# Mutating a minibinder against PqqD

The target is coenzyme PQQ synthesis protein D (PqqD).

Target sequence: MKNKNSENYLDYIPICAPDHEFTVRKDGIVVIHQEHKGFYNKIAQKIYKRPKVSNINLDEFGSFVWKQMDGKRTIYEISLLVKEQFGEEAEPLIPRLTEFFRILFKNQFIGYVKEKK

Starting binder: YMRGFSFEVDADDGRTYTLTILLDEDGNYEYIVRDQNGTVLSVRRAPKEEAEKNSNIVAIVMAAIEAAEQ

Predicted complex (target, then binder):
Amino acid sequence: MKNKNSENYLDYIPICAPDHEFTVRKDGIVVIHQEHKGFYNKIAQKIYKRPKVSNINLDEFGSFVWKQMDGKRTIYEISLLVKEQFGEEAEPLIPRLTEFFRILFKNQFIGYVKEKK
Amino acid sequence: YMRGFSFEVDADDGRTYTLTILLDEDGNYEYIVRDQNGTVLSVRRAPKEEAEKNSNIVAIVMAAIEAAEQ
Repeated sequence: MKNKNSENYLDYIPICAPDHEFTVRKDGIVVIHQEHKGFYNKIAQKIYKRPKVSNINLDEFGSFVWKQMDGKRTIYEISLLVKEQFGEEAEPLIPRLTEFFRILFKNQFIGYVKEKK
Repeated sequence: YMRGFSFEVDADDGRTYTLTILLDEDGNYEYIVRDQNGTVLSVRRAPKEEAEKNSNIVAIVMAAIEAAEQ
């Protein structure tokens, strides 16, 4: 019995994390709203006088990618839409896209759906 | 041949910082933090596996701000 899910990252289905809010600006840029949560921000403000971070704005590439996440498309399927939208300016498409998603995941902005098709 | 993506990080003091992440053909990453005037606050190069350990956007930007104020 060998019928297992591939561990190919391009088959993962990304989805927005439910505990983060986002808005879309009139120019199409996606803004992820950071909650001022967490122990780290409070300590850093007290000790290092650093400002709180309230928003993270994606660039044009990231904003388009964010909008294609519908909880059904795989990363591969999103890559096809990115190529259609940006043409050669998407290149290097797969490395850029996969690293973009990995960073979003590490920052807890997205998760992945495990769905059988 | 270097392309990537960027994040603009808004701070509650009204300042904006930009983190740009560039990928080269050899699998190395370059992290560049700029202030709102475009002034480079830091540049860090790392291989992919090392860069993945330090992927927190806010932490990267704050470290660059702190280093520049030194």

All structures and effects described here are a model's predictions, not measurements.

## Glutamine in place of Tyr29

What happens when the binder's third strand trades this ring for an amide?

Result: The mutant is more likely to bind, by the model, and becomes the current lead. Like tyrosine, glutamine rests against target Glu99 and hydrogen-bonds to it, so the contacts leave the gain unexplained.

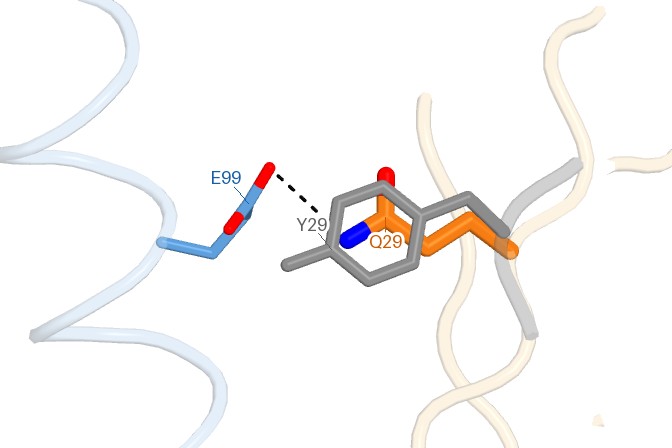
Glutamine (orange) in place of Tyr29 (gray), with target Glu99 (blue). The close-ups each come from a single predicted structure, whose polar contacts are dashed; only those that persist from model to model count as bonds in the text.

## Glutamine in place of Asp12, methionine in place of Ile57

How do a neutral loop residue and a longer side chain on the second helix fare?

Result: Predicted binding becomes far less likely. Gln12 keeps the backbone pairing with target Lys52. Met57 reaches beyond target Ile103 and Asn107 to Ile56 and Phe109, while binder Phe7 loses touch with Ile103. Methionine may crowd this patch, though its effect is not isolated.

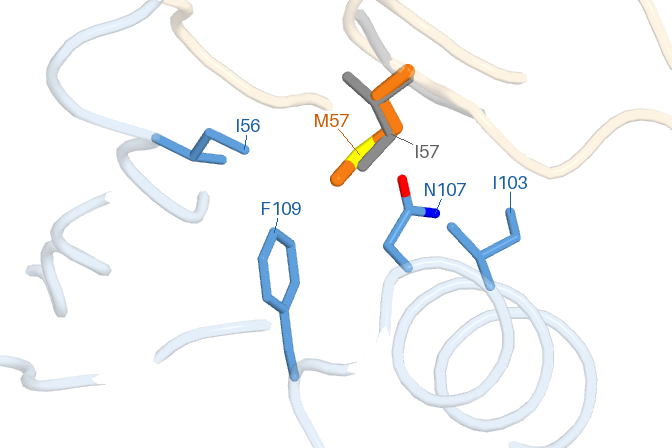
Methionine in place of Ile57, with target Ile56, Ile103, Asn107 and Phe109.

## Phenylalanine in place of Asp13, threonine in place of Gln29

What if a loop gains a ring while a third-strand side chain shortens?

Result: The model sees about the same chance of binding, so the current lead stays. Position 13 gives up a faint contact with target Pro51. Thr29 only grazes target Glu99, suggesting that glutamine's hydrogen bond there is dispensable.

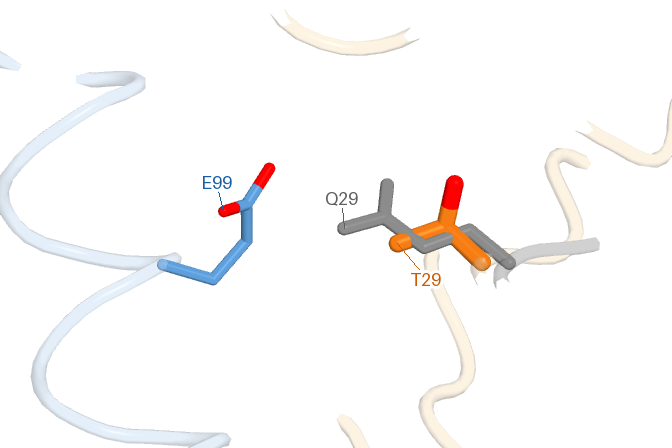
Threonine in place of Gln29, with target Glu99.

## Valine in place of Phe5, histidine in place of Glu8

What follows when the first strand loses one ring and gains another?

Result: By the model, this mutant is less likely to bind. Phe5 lies against target Glu99, Phe100 and Ile103, whereas valine reaches only Phe100, and binder Ser6 loses its backbone pairing with target Asp59. His8 retains the backbone bonds to target Asn57, making the smaller residue at position 5 the likelier cause.

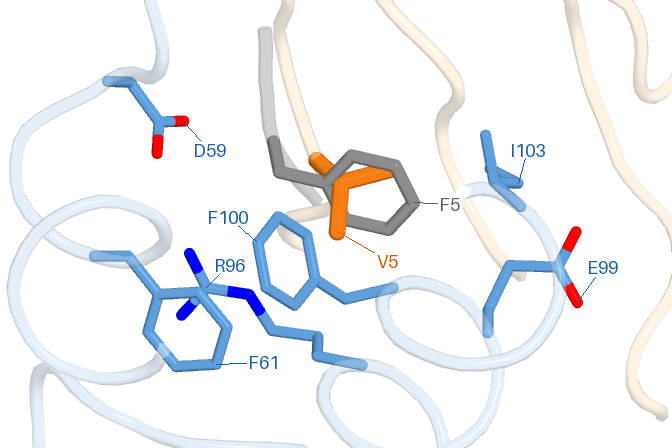
Valine in place of Phe5, with target residues including Glu99, Phe100 and Ile103.

## Valine in place of Glu8

Does it matter if this first-strand acid alone turns nonpolar?

Result: The predicted likelihood of binding hardly moves, and Glu8 stays. Valine touches target Asn57 and bonds to it as glutamate does. Those hydrogen bonds use the binder's backbone, which probably explains the tolerance.

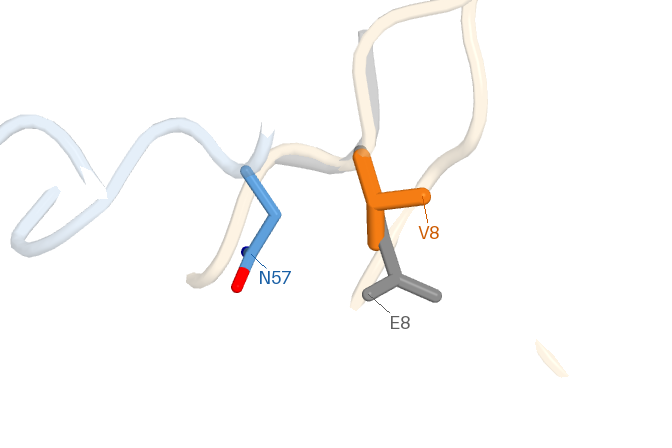
Valine in place of Glu8, with target Asn57.

## Glutamine in place of Gly4

What does adding a side chain just before the first strand do?

Result: Binding is less likely in the model. The backbone bond to target Arg96 survives, but binder Arg3 loses its bond to the backbone of target Glu91, and binder Ser6 no longer leans on target Asp59. Glycine may permit a loop shape that glutamine adopts less easily.

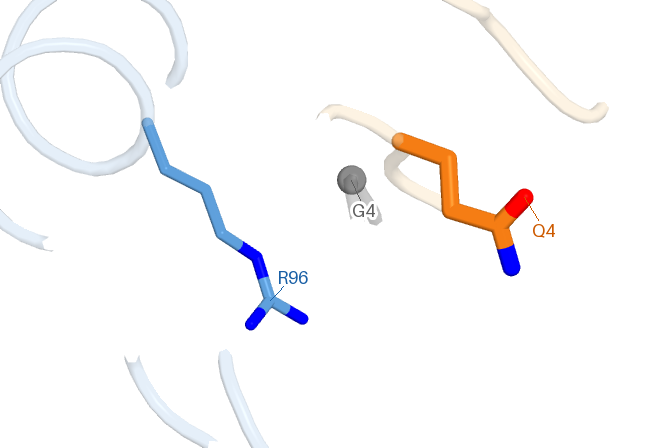
Glutamine in place of Gly4, with target Arg96.

## Arginine in place of Val58, glutamate in place of Ala59

How does the second helix take a pair of opposite charges?

Result: The mutant is predicted to be about as likely to bind, and is set aside. Arg58 keeps valine's contact with target Val53, adds Ile56 and bonds to the backbone of Ser54. Glu59 forms a salt bridge with target Arg50, where alanine has no lasting partner. The cost of pulling water off these charges may offset the new bonds.

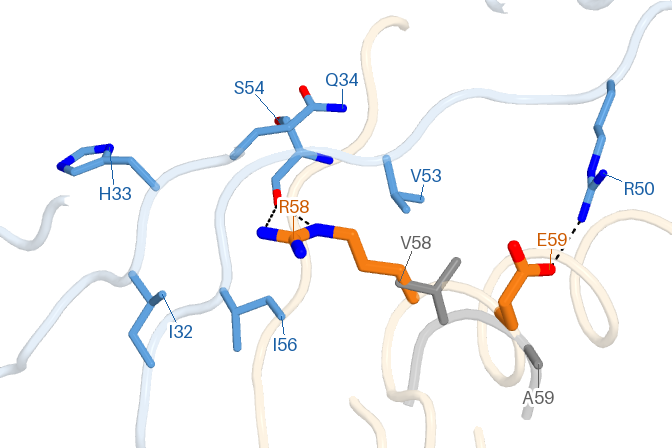
Arginine in place of Val58 and glutamate in place of Ala59, with target residues including Arg50, Val53, Ser54 and Ile56.

## Lysine in place of Asp10, threonine in place of Ile57

What comes of reversing a first-strand charge and making a second-helix residue polar?

Result: The model rates this pair less likely to bind. Lys10 still pairs with the backbone of target Ser54 and Asn55 but lacks aspartate's bond to Asn57. Thr57 gains a hydrogen bond to target Asn107 while giving up isoleucine's packing against it and Ile103. Either loss could be responsible.

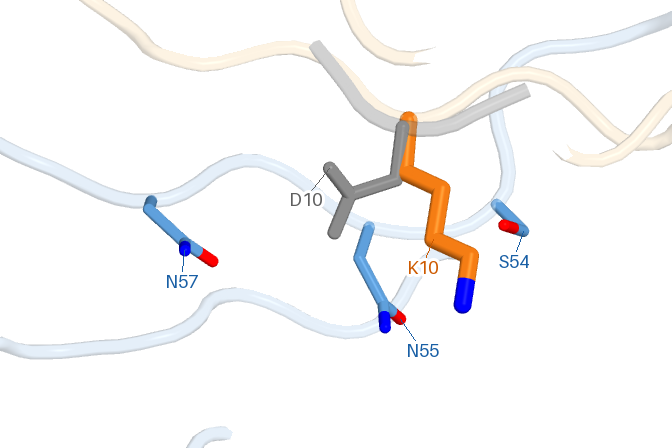
Lysine in place of Asp10, with target Ser54, Asn55 and Asn57.

## Leucine in place of both Phe5 and Glu8

How do two leucines serve on the first strand?

Result: They make predicted binding less likely. Leu8 preserves the contacts with target Asn57. Leu5 picks up target Phe61 but misses Ile103, and the backbone pairing of binder Ser6 with target Asp59 breaks again. As with valine, the missing ring is a plausible cause.

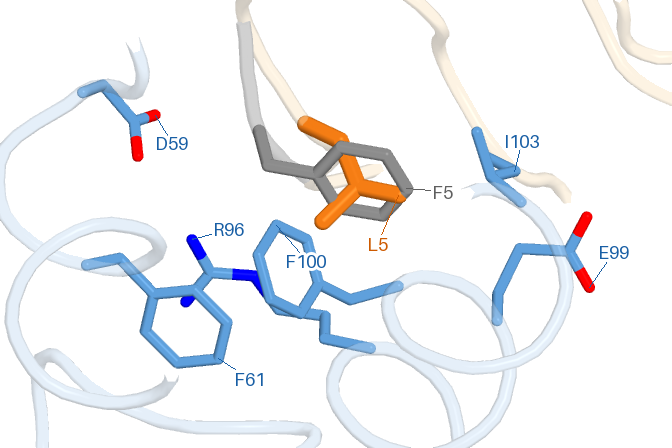
Leucine in place of Phe5, with target residues including Phe61, Glu99, Phe100 and Ile103.

## Aspartate in place of Glu52

What if an acid on the first helix is one carbon shorter?

Result: The computed chance of binding is essentially unchanged, and Glu52 remains. A hydrogen bond from its backbone to target Lys106 gives way to packing against that lysine, apparently an even trade.

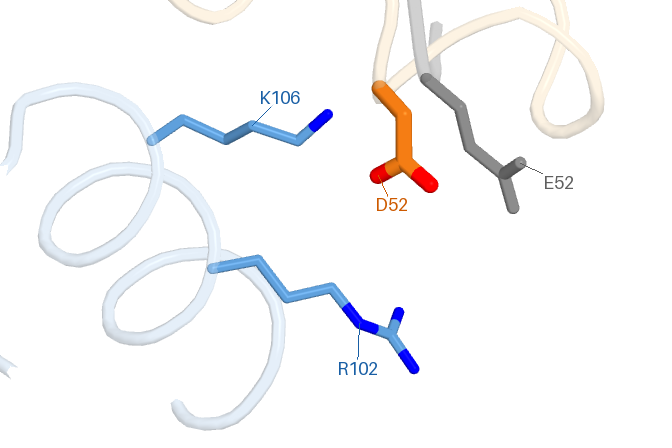
Aspartate in place of Glu52, with target Arg102 and Lys106.

## Glutamine in place of Arg3, leucine in place of Ser6

What happens when the opening loop loses a charge and the first strand gains bulk?

Result: This mutant is less likely to bind, according to the model. Gln3 touches target Pro92 and Arg96 but lacks arginine's bond to the Glu91 backbone. Leu6 loses the backbone pairing with target Asp59, and binder Gly4 lets go of Arg96. Either mutation might unsettle this stretch.

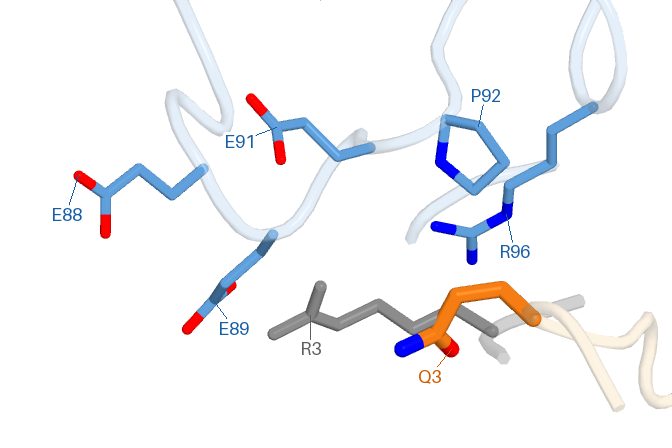
Glutamine in place of Arg3, with target residues including Glu91, Pro92 and Arg96.

## Isoleucine in place of Val9, histidine in place of Asn56

How do somewhat larger residues fare on the first strand and in the loop between the helices?

Result: Modelled binding is about as likely as before, and neither mutation is kept. Ile9, like valine, sits against target Val53. His56 brushes target Lys106 as well as Asn107, but stays as peripheral as asparagine.

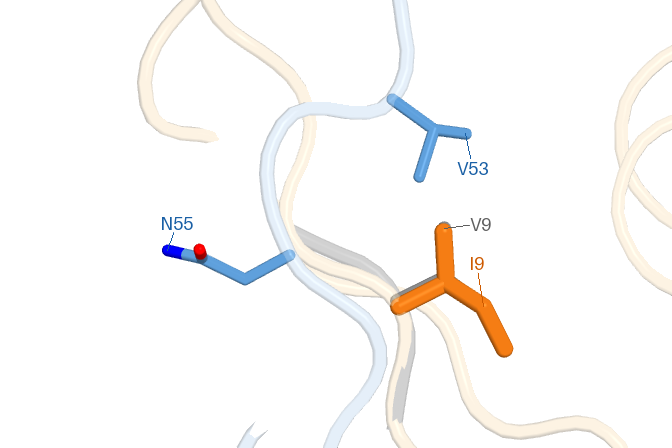
Isoleucine in place of Val9, with target Val53 and Asn55.

## Phenylalanine in place of Val9, valine in place of Leu23

What about a ring on the first strand with a smaller residue on the second?

Result: The model finds binding more likely, and both mutations enter the current lead. Phe9 extends from target Val53 to Ile56, while Val23 keeps leucine's contacts with target Pro95, Arg96 and Glu99. Binder Phe5 and Phe7 also gain target Phe61 and Leu104, respectively. Fuller nonpolar packing may explain the gain, though neither mutation is tested alone.

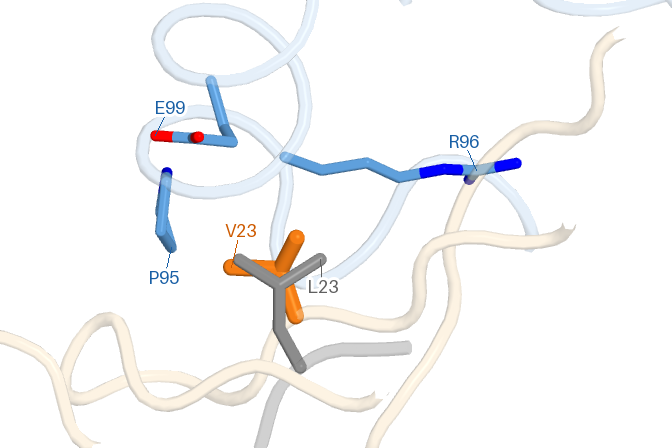
Valine in place of Leu23, with target Pro95, Arg96 and Glu99.

## Serine in place of Tyr1, leucine in place of Ala11

What if the first residue shrinks and the end of the first strand grows?

Result: This mutant is more likely to bind, by the model, and takes over as the current lead. Position 1 only skims target Pro92 either way. Alanine grazes target Lys52 and Val53, whereas Leu11 settles against the nonpolar ring of Pro51, a plausible but unproven source of the gain.

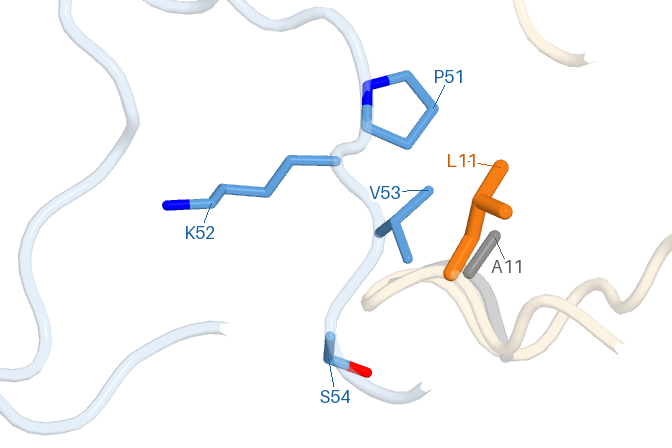
Leucine in place of Ala11, with target Pro51, Lys52, Val53 and Ser54.

## Leucine in place of Arg3, lysine in place of Phe5

What does moving a positive charge from the opening loop to the first strand do?

Result: Binding becomes far less likely in the prediction. Leu3 trades target Glu89, Glu91 and Arg96 for Pro92 alone. Lys5 retains target Glu99 and Phe100 but loses Phe61 and Ile103. A charge probably suits this largely nonpolar site poorly, and the loop's losses may add to the cost.

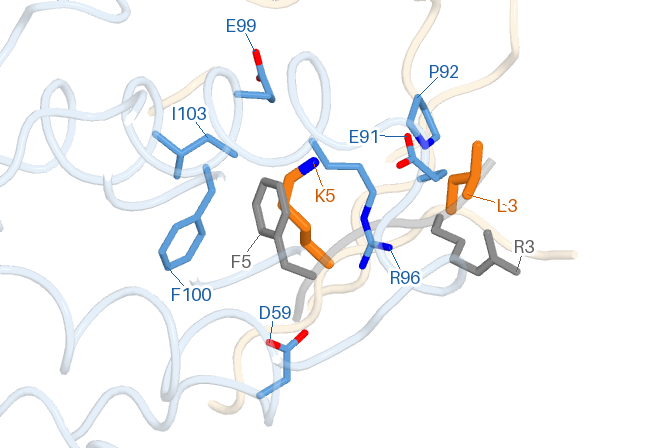
Leucine in place of Arg3 and lysine in place of Phe5, with target residues including Pro92, Arg96, Phe100 and Ile103.

## Tyrosine in place of Asp12

How does an aromatic residue fare in the loop after the first strand?

Result: The model gives it much the same chance of binding, so Asp12 stays. Tyrosine keeps the backbone pairing with target Lys52 and spreads onto Val53 and Ser54, but forfeits aspartate's side-chain bond to the Lys52 backbone. The changes may cancel.

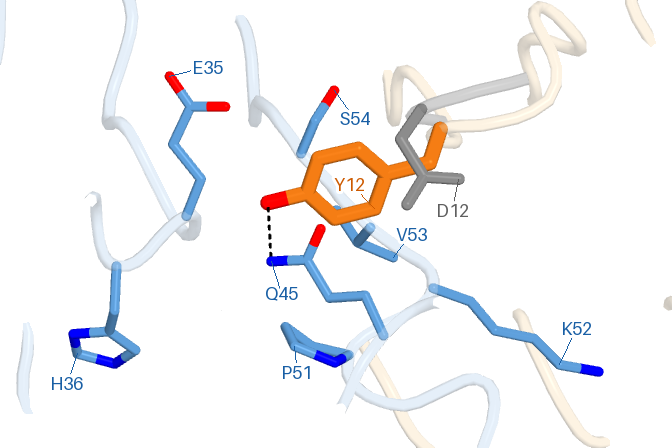
Tyrosine in place of Asp12, with target residues including Lys52, Val53 and Ser54.

## The resulting design and what PqqD wants

The best design has serine in place of Tyr1, phenylalanine in place of Val9, leucine in place of Ala11, valine in place of Leu23 and glutamine in place of Tyr29. The model is confident in its interface and rates it far more likely to bind than the start.

Final binder: SMRGFSFEFDLDDGRTYTLTILVDEDGNQEYIVRDQNGTVLSVRRAPKEEAEKNSNIVAIVMAAIEAAEQ

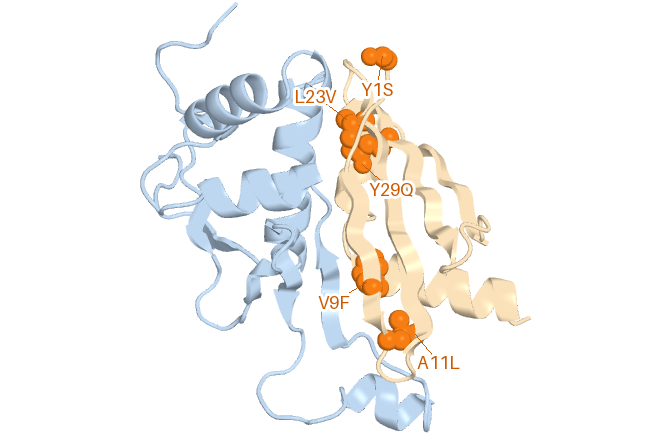
The final complex, with the target pale blue, the binder pale orange and the mutated side chains as orange spheres.

The predictions favor a binder strand that pairs its backbone, through positions 6, 8, 10 and 12, with the target stretch from Lys52 to Asp59. Between those positions they favor large nonpolar side chains: Phe5 and Phe7 around target Phe100 and Ile103, Phe9 on target Val53 and Ile56, and Leu11 on target Pro51. They also favor keeping binder Arg3 and Gly4 beside target Arg96, Gln29 by target Glu99, and Ile57 by target Asn107.

The changes to avoid, by the model, are glutamine at binder position 4 and, judging only from paired mutations, replacing Arg3, Phe5, Ser6, Asp10 or Ile57. Binder positions 8 and 52 appear more forgiving, and added salt bridges need not make predicted binding more likely.